The binder covers a largely helical surface of a glutaredoxin domain-containing protein from Pleistophoridae, along with a neighboring loop. The patch mixes charged side chains with a few nonpolar ones.

Target sequence: MAEILKTDIFPKINEVKEEKRNILIGFKECPYCVRAEEILELRKIEYVYVYRDKEKELEDEIKKCYGHETYPMIFIDGEFVGGCAELKDRYNC

Starting nanobody (VHH): QVQLQESGGGLVQPGGSLRLSCAASGFTDDFDIMRWYRQAPGEEREFVAFISLRLRRTNYADSVKGRFTISRDNGKNTLYLQMNSLKPEDTAVYFCVAMDSNDRDSWGQGTQVTVSS

Computed backbone of the complex, before any changes:
């Protein structure tokens, strides 16, 4: 994860981190996005679903900062987790 | 690995209806996300609809919304696509797709739907 100086370059990621937000960025046809939702719902984790291209600056920052270009793009407690596979690893499912 | 077999395709006039079925063998509780895709000649496969039993949710491509209905039977072994108000542009091979608990997709062989006057 980027240090404070590196996060100055990524203001949208900083905002998510500071607010400790749970965010899933995805699209309606995406089965991995649906799977990620199922995992979060089972764990009773509240999150905001952001449809792709609705927060383009954040998506661009995610690509630049983490090299993650596929959906879903997931933050938990302000930390970038990755996609569906990484979310499954986090919750052992 | 789940095995999927579609049926119910055929020739129908514009404005008509068809009901596609997808029979799953080897199905377990692991298969809660199922979809329909379609492919017209010379085109890429196009998403049509999905159903998630766990989320109790369905979604549809804009081109079929209000005309098509995805559903599953009580035993969860059969996926359906009810297609109403069919148009020539719905002509395609329709594929059933099931996603297992390891996020691997299994595809059926497809069933032809032809909408022509």
């Amino acid at each position: 994860m980027a240090e404070i100086l590196k996060t100055d370059i990524f203001p949208k990621i900083n905002e998510v981190k500071e607010e400790k937000r749970n965010i899933l960025i995805g699209f309606k046809e995406c089965p991995y996005c649906v799977r990620a939702e199922e995992i979060l719902e089972l764990r009773k984790i509240e999150y905001v679903y952001v449809y792709r291209d609705k927060e383009k600056e954040l998506e661009d920052e995610i690509k630049k900062c983490y090299g993650h270009e596929t959906y879903p793009m997931i933050f938990i407690d302000g930390e970038f987790v990755g996609g569906c596979a990484e979310l499954k690893d986090r919750y052992n499912c | 690995q789940v095995q999927l077999q579609e049926s119910g395709g055929g020739l129908v006039q514009p404005g008509g209806s068809l009901r596609l079925s997808c029979a799953a063998s080897g199905f377990t509780d692991d298969f809660d996300i199922m979809r329909w895709y379609r492919q017209a000649p010379g085109e890429e496969r196009e998403f049509v609809a999905f159903i998630s039993l766990r989320l109790r949710r369905t979604n549809y491509a804009d081109s079929v919304k209000g005309r098509f209905t995805i559903s599953r039977d009580n035993g969860k072994n059969t996926l359906y696509l009810q297609m109403n108000s069919l148009k020539p542009e719905d002509t395609a091979v329709y594929f059933c797709v099931a996603m297992d608990s390891n996020d691997r997709d299994s595809w059926g062989q497809g069933t032809q739907v032809t909408v022509s006057s």

Numbering runs sequentially along each chain, not by an antibody scheme. The target's P31, Y32, V34, R35, E37, E38, E41, L42, C84 and K88 lie in helices, and its K28 and E29 in a loop. Every structure here is modeled, so each effect on binding is a prediction, not a measurement.

All swaps are in the nanobody. Each candidate is made from and compared with the working design, the best so far. Both chains have an R35, so that residue is always labeled by chain.

## Candidate 1: I33Q, R35M

According to the prediction, the I33Q, R35M variant binds far worse than the starting design. In CDR1, I33 rests against the target's V34, R35 and E38, while binder R35 lies against target P31. Glutamine makes a nonpolar contact polar, and methionine removes a charge. The variant has no reliable placement, so its contacts cannot show which matters.

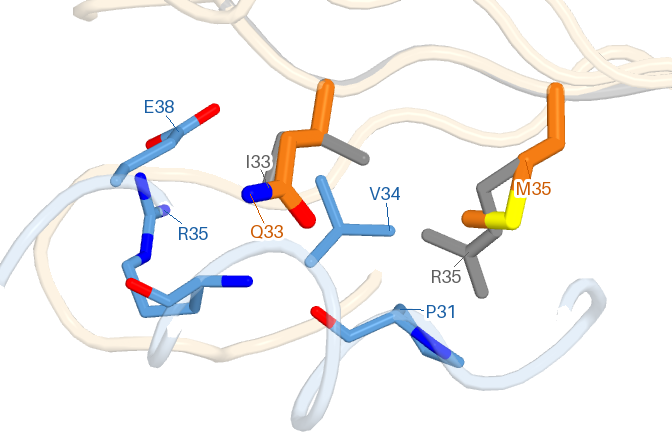
I33Q and R35M laid onto the earlier pose near target P31, V34, R35 and E38, with old side chains gray, new ones orange and target residues blue. In every panel, a dashed line is a polar contact in that particular model; the text goes by what most predictions agree on, which may be fewer bonds.

## Candidate 2: L55W, N102E, D103I

As a result of L55W, N102E and D103I, much predicted affinity is lost. L55 in CDR2 lies along target E37, E38 and E41. In CDR3, N102 grazes target K88, and D103 rests on the target's Y32 while forming salt bridges with its R35 and K88. Isoleucine cannot make those bridges and tryptophan may be too bulky, but no dependable pose confirms either idea.

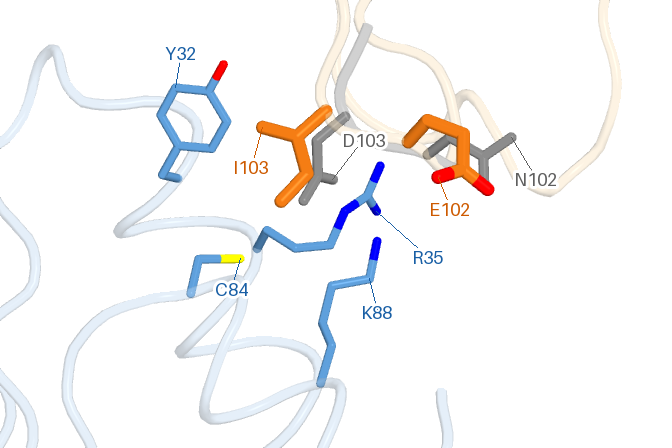
D103I and N102E laid onto the earlier pose near target Y32, R35, C84 and K88.

## Candidate 3: D32F, L55I, M99T

The variant assessed here carries D32F, L55I and M99T, and its modeled binding is far weaker than the working design's. Phenylalanine removes the charge that pairs D32 in CDR1 with target R35, and isoleucine reshapes the side chain at 55. Threonine is probably too short to cover target P31 and Y32 as M99 does from CDR3. The pose is too uncertain to separate these effects.

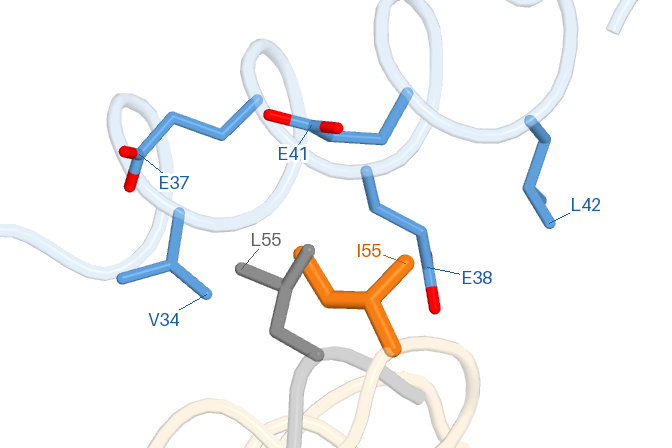
L55I beside target V34, E37, E38, E41 and L42.

## Candidate 4: D30F, D32S, R35D

The prediction has the D30F, D32S, R35D variant binding far worse. All three sit in CDR1, where D30 has no lasting target contact. Serine gives up the salt bridge from D32 to target R35, and aspartate replaces the long binder R35 with a short, oppositely charged side chain that may not reach target P31. No trustworthy pose shows the cause.

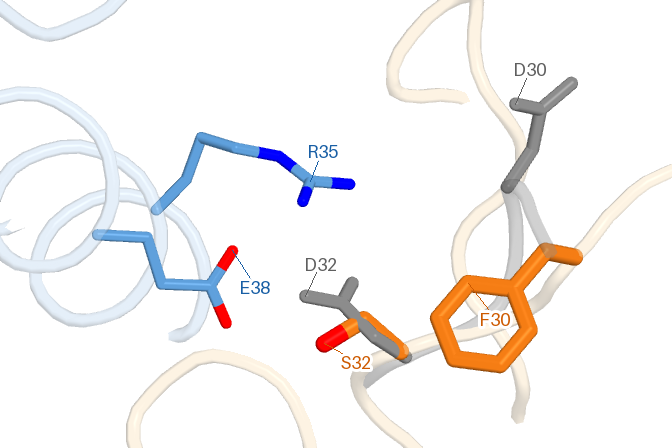
D32S and D30F laid onto the earlier pose near target R35 and E38.

## Candidate 5: D100E, D103E

With D100E and D103E, computed affinity falls sharply. D100 in CDR3 makes a backbone hydrogen bond with target R35, and D103 bridges the target's R35 and K88. Both swaps keep the charge and add one methylene, which suggests that charge alone is not enough in this loop. The variant cannot be placed with confidence, so this remains an inference.

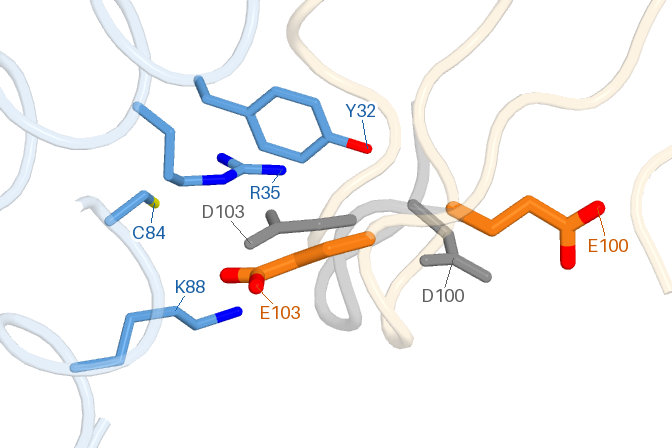
D103E and D100E laid onto the earlier pose near target Y32, R35, C84 and K88.

## Candidate 6: L55I, N59M, D103A

For L55I, N59M and D103A, predicted binding is far weaker than the working design's. N59 in CDR2 only brushes target K28, whereas L55 lines the target's glutamates and D103 makes salt bridges that alanine cannot. Losing those bridges is a plausible cause, though no settled pose is available to check.

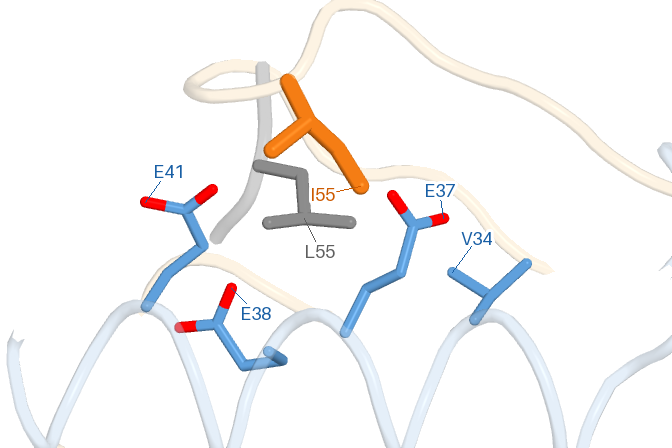
L55I beside target V34, E37, E38 and E41.

## Candidate 7: F50W, S52G, D103S

The F50W, S52G, D103S variant is predicted to bind far worse. In CDR2, tryptophan adds bulk where F50 meets target V34, and glycine removes the hydroxyl of S52, which hydrogen-bonds to target E38. Serine leaves position 103 uncharged. Any of these could hurt, and the model offers no firm pose. The starting design remains the working design.

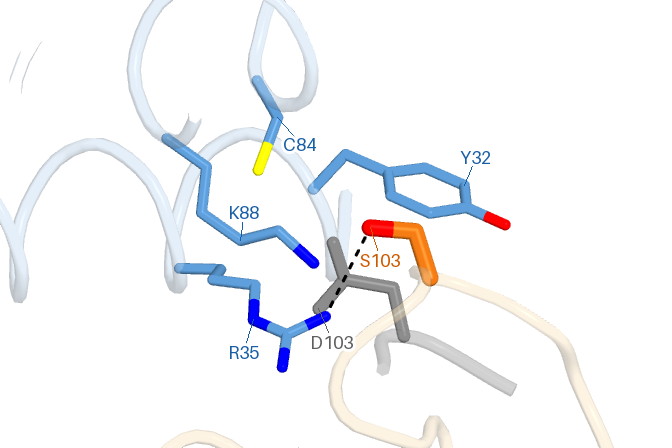
D103S beside target Y32, R35, C84 and K88.

## Candidate 8: F50L, L55N, D100Y

As a result of F50L, L55N and D100Y, predicted affinity is gained. L50 keeps target V34 and also meets P31, a nonpolar pair that suits leucine. N55 retains only target E38, and Y100 preserves the backbone hydrogen bond with target R35.

Elsewhere, binder R57 gains a salt bridge with target E41, and N59 bonds to the backbone of target K28. I33 trades the target's R35 and E38 for P31, and binder D32 no longer sits near the like-charged target E38. The gain may come from this wider resettling. All three swaps carry forward.

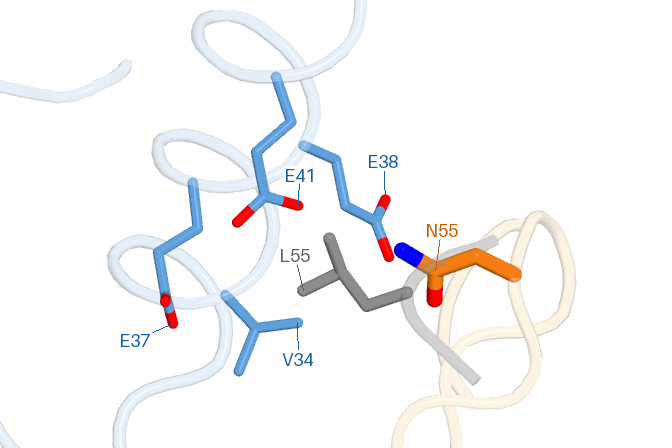
L55N beside target V34, E37, E38 and E41.

## Candidate 9: R54H, Y100P

Next come R54H and Y100P, and modeled binding is stronger than the working design's. R54 in CDR2 only skims target E38 and L42, while H54 sits against E38. P100 keeps the backbone hydrogen bond with target R35 and may stiffen CDR3. That arginine loses its salt bridge with binder D32, but gains backbone hydrogen bonds with binder F31 and M99 and regains contact with I33. Both swaps join the working design.

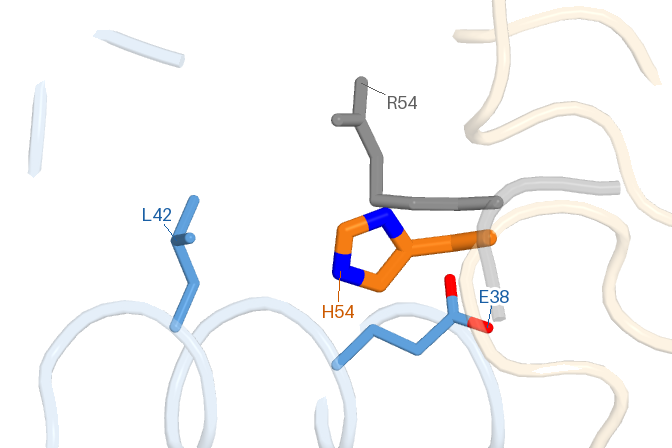
R54H beside target E38 and L42.

## Candidate 10: I33N, S52W

According to the prediction, the I33N, S52W variant binds far worse. I33 had covered the target's P31, V34 and R35, and S52 had bonded to its E38. The nanobody now takes a different pose, with W52 against target F80, V81, G82 and E86, and N33 just reaching target Y66. The original site probably cannot accommodate the large ring, the polar residue at 33, or both.

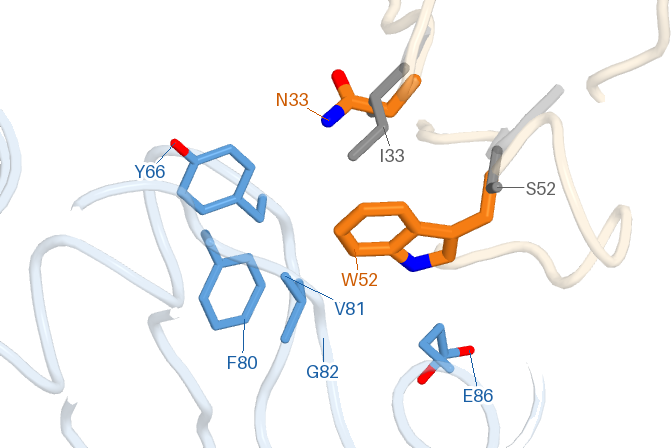
S52W and I33N, with the old binder laid onto the new pose near target Y66, F80, V81, G82 and E86.

## Candidate 11: I33T, L50V, S52L

With I33T, L50V and S52L, computed affinity drops steeply. I33 and L50 both cover target P31 and V34, so shortening them together may leave a gap. Leucine at 52 also cannot hydrogen-bond to target E38. With no credible pose, these explanations are tentative.

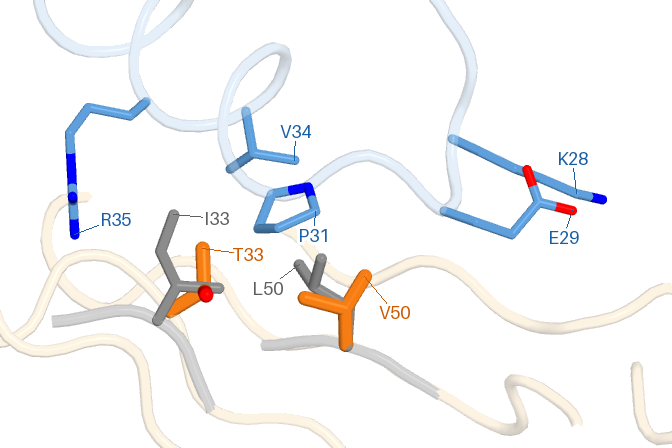
L50V and I33T laid onto the earlier pose near target K28, E29, P31, V34 and R35.

## Candidate 12: N55H, M99Q, P100Y

This candidate carries N55H, M99Q and P100Y, and its predicted binding is far weaker. N55 has only marginal contact with target E38 and E41, and tyrosine at 100 was tolerated in candidate 8. Suspicion therefore falls on glutamine, which puts a polar amide where M99 covers target P31 and Y32. The swap is not isolated, however, and the pose is unresolved.

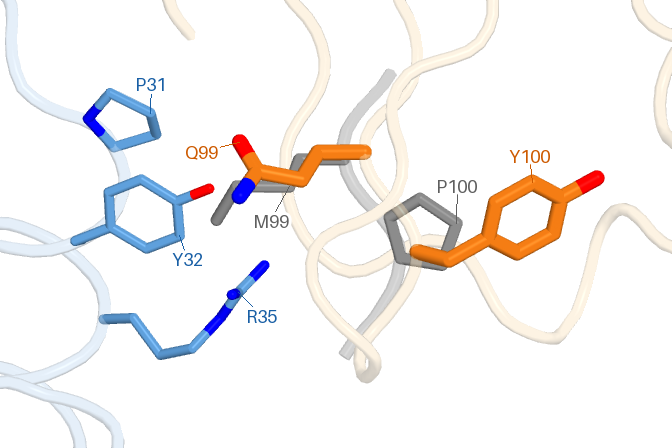
M99Q and P100Y beside target P31, Y32 and R35.

## Candidate 13: D32T, N55L, S101R

The D32T, N55L, S101R variant is predicted to bind better than the working design. D32 had only grazed target R35, and T32 makes no persistent contact. Leucine at 55 again lies along target E37, E38 and E41, presumably against the nonpolar stems of their side chains. R101 in CDR3 keeps serine's backbone hydrogen bonds with the target's R35 and K88.

I33 gains target E38 and M99 settles against target R35, while I33 and L50 leave target P31 and R57 loses its bridge to target E41. Closer packing may outweigh those losses. All three swaps carry forward.

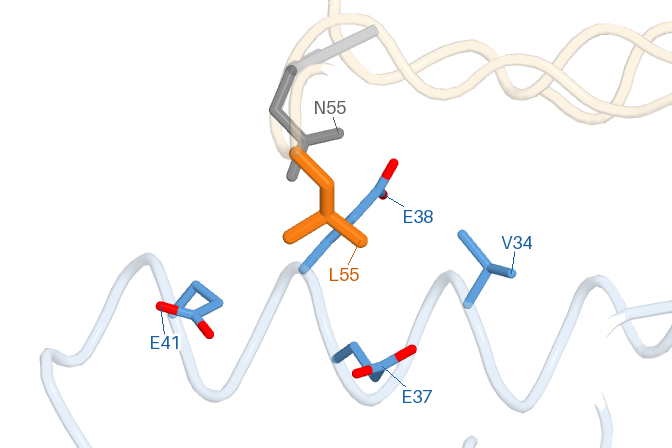
N55L beside target V34, E37, E38 and E41.

## Candidate 14: F31K, D103N

As a result of F31K and D103N, predicted affinity is lost. K31 in CDR1 keeps the backbone hydrogen bond with target R35 but adds positive charge nearby. N103 still rests on target Y32, yet a hydrogen bond to target R35 replaces the salt bridges to that arginine and target K88. R101 also loses its backbone bond with target R35. A neutral amide seems a poor substitute for the acid, though F31K may contribute.

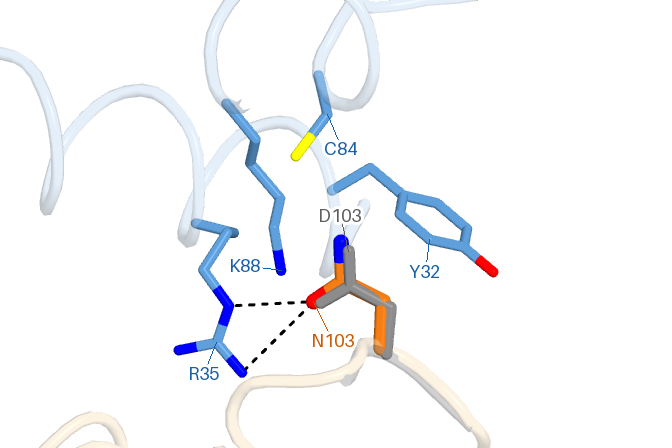
D103N beside target Y32, R35, C84 and K88.

## Candidate 15: F31K, L55N

For F31K with L55N, modeled binding is weaker than the working design's. K31 again keeps its backbone bond, while N55 only brushes target E38 and E41. I33 and H54 come away from target E38, and M99 no longer rests against target R35. R57 regains its bridge to target E41 and I33 regains target P31, apparently without compensating. Asparagine at 55 was part of the gain in candidate 8, so its effect may depend on its neighbors, or F31K may be responsible.

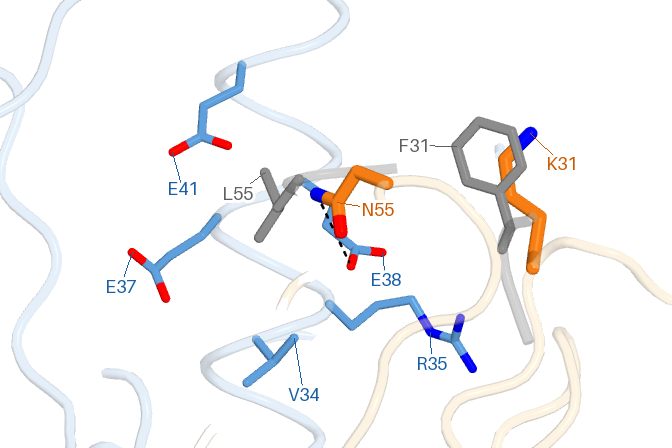
L55N and F31K beside target V34, R35, E37, E38 and E41.

## Candidate 16: S52L, L55F, R57K

The prediction has the S52L, L55F, R57K variant binding worse. In CDR2, L52 rests against target V34 and E38 but loses serine's hydrogen bond, and F55 covers the same glutamates as leucine. K57 only skims target V34 and E37, giving up arginine's salt bridge with E37. H54 switches from resting on target E38 to hydrogen-bonding with it, which evidently does not offset the losses.

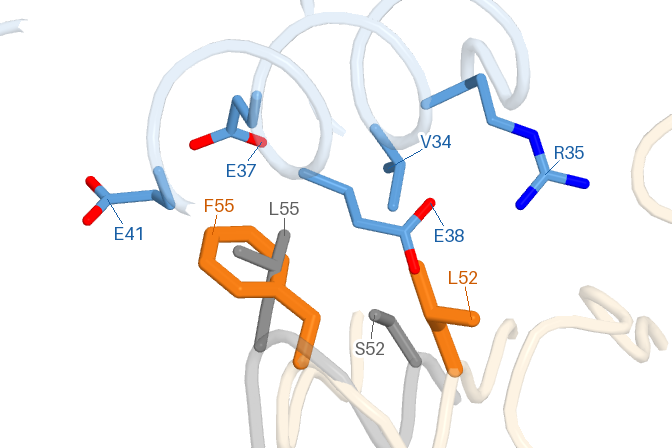
L55F and S52L beside target V34, R35, E37, E38 and E41.

## Candidate 17: H54I, R101S

With H54I and R101S, predicted affinity is neither gained nor lost to any clear degree. I54 keeps histidine's contacts with target E38 and L42 and adds E41. S101 retains the backbone bond with target K88 but not with target R35, which also loses its bond to F31 and its packing with M99. T32 gains hydrogen bonds to the target's R35 and E38. The changes seem to cancel, and neither swap is kept.

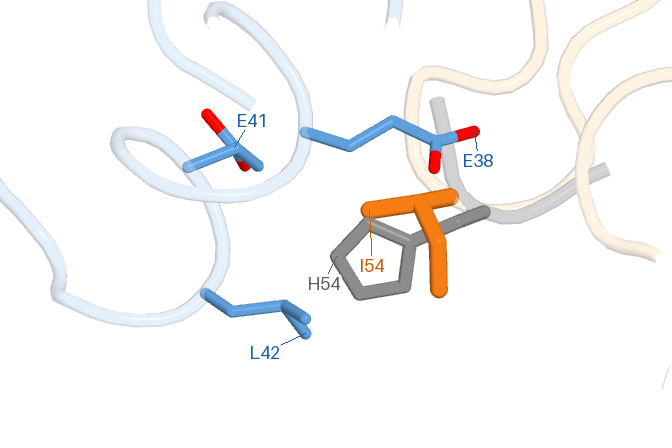
H54I beside target E38, E41 and L42.

## The final design and what the target wants

Candidate 13 is the best overall, with a confidently modeled interface and far better predicted binding than the start. Its net swaps are D32T, F50L, R54H, D100P and S101R.

Final sequence: QVQLQESGGGLVQPGGSLRLSCAASGFTDDFTIMRWYRQAPGEEREFVALISLHLRRTNYADSVKGRFTISRDNGKNTLYLQMNSLKPEDTAVYFCVAMPRNDRDSWGQGTQVTVSS

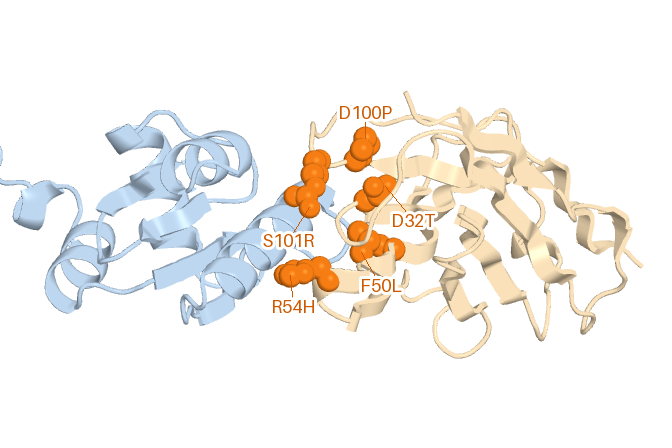
The final complex, with the target pale blue, the binder pale orange and side chains that differ from the start as orange spheres.

Because swaps always came in groups, the preferences at single positions are inferences. The predictions favor nonpolar cover for the target's P31, Y32 and V34, supplied by binder I33, L50 and M99, with binder R35 also against P31. They favor aspartate at 103, paired with the target's R35 and K88, and backbone hydrogen bonds to that arginine from binder positions 31 and 99 to 101.

Along the target's acidic stretch, they favor a small hydrogen-bonding serine at 52 for E38, arginine at 57 for E37, and leucine at 55 lying across the glutamates. Position 54 appears to accept histidine or isoleucine. The target's loop is held by binder N59, Y60 and D62 at K28, and by F47 at E29.

The predictions weigh against shorter or polar residues at 33 and 99, bulk at 52, lysine at 31, and any tested replacement of D103, even glutamate.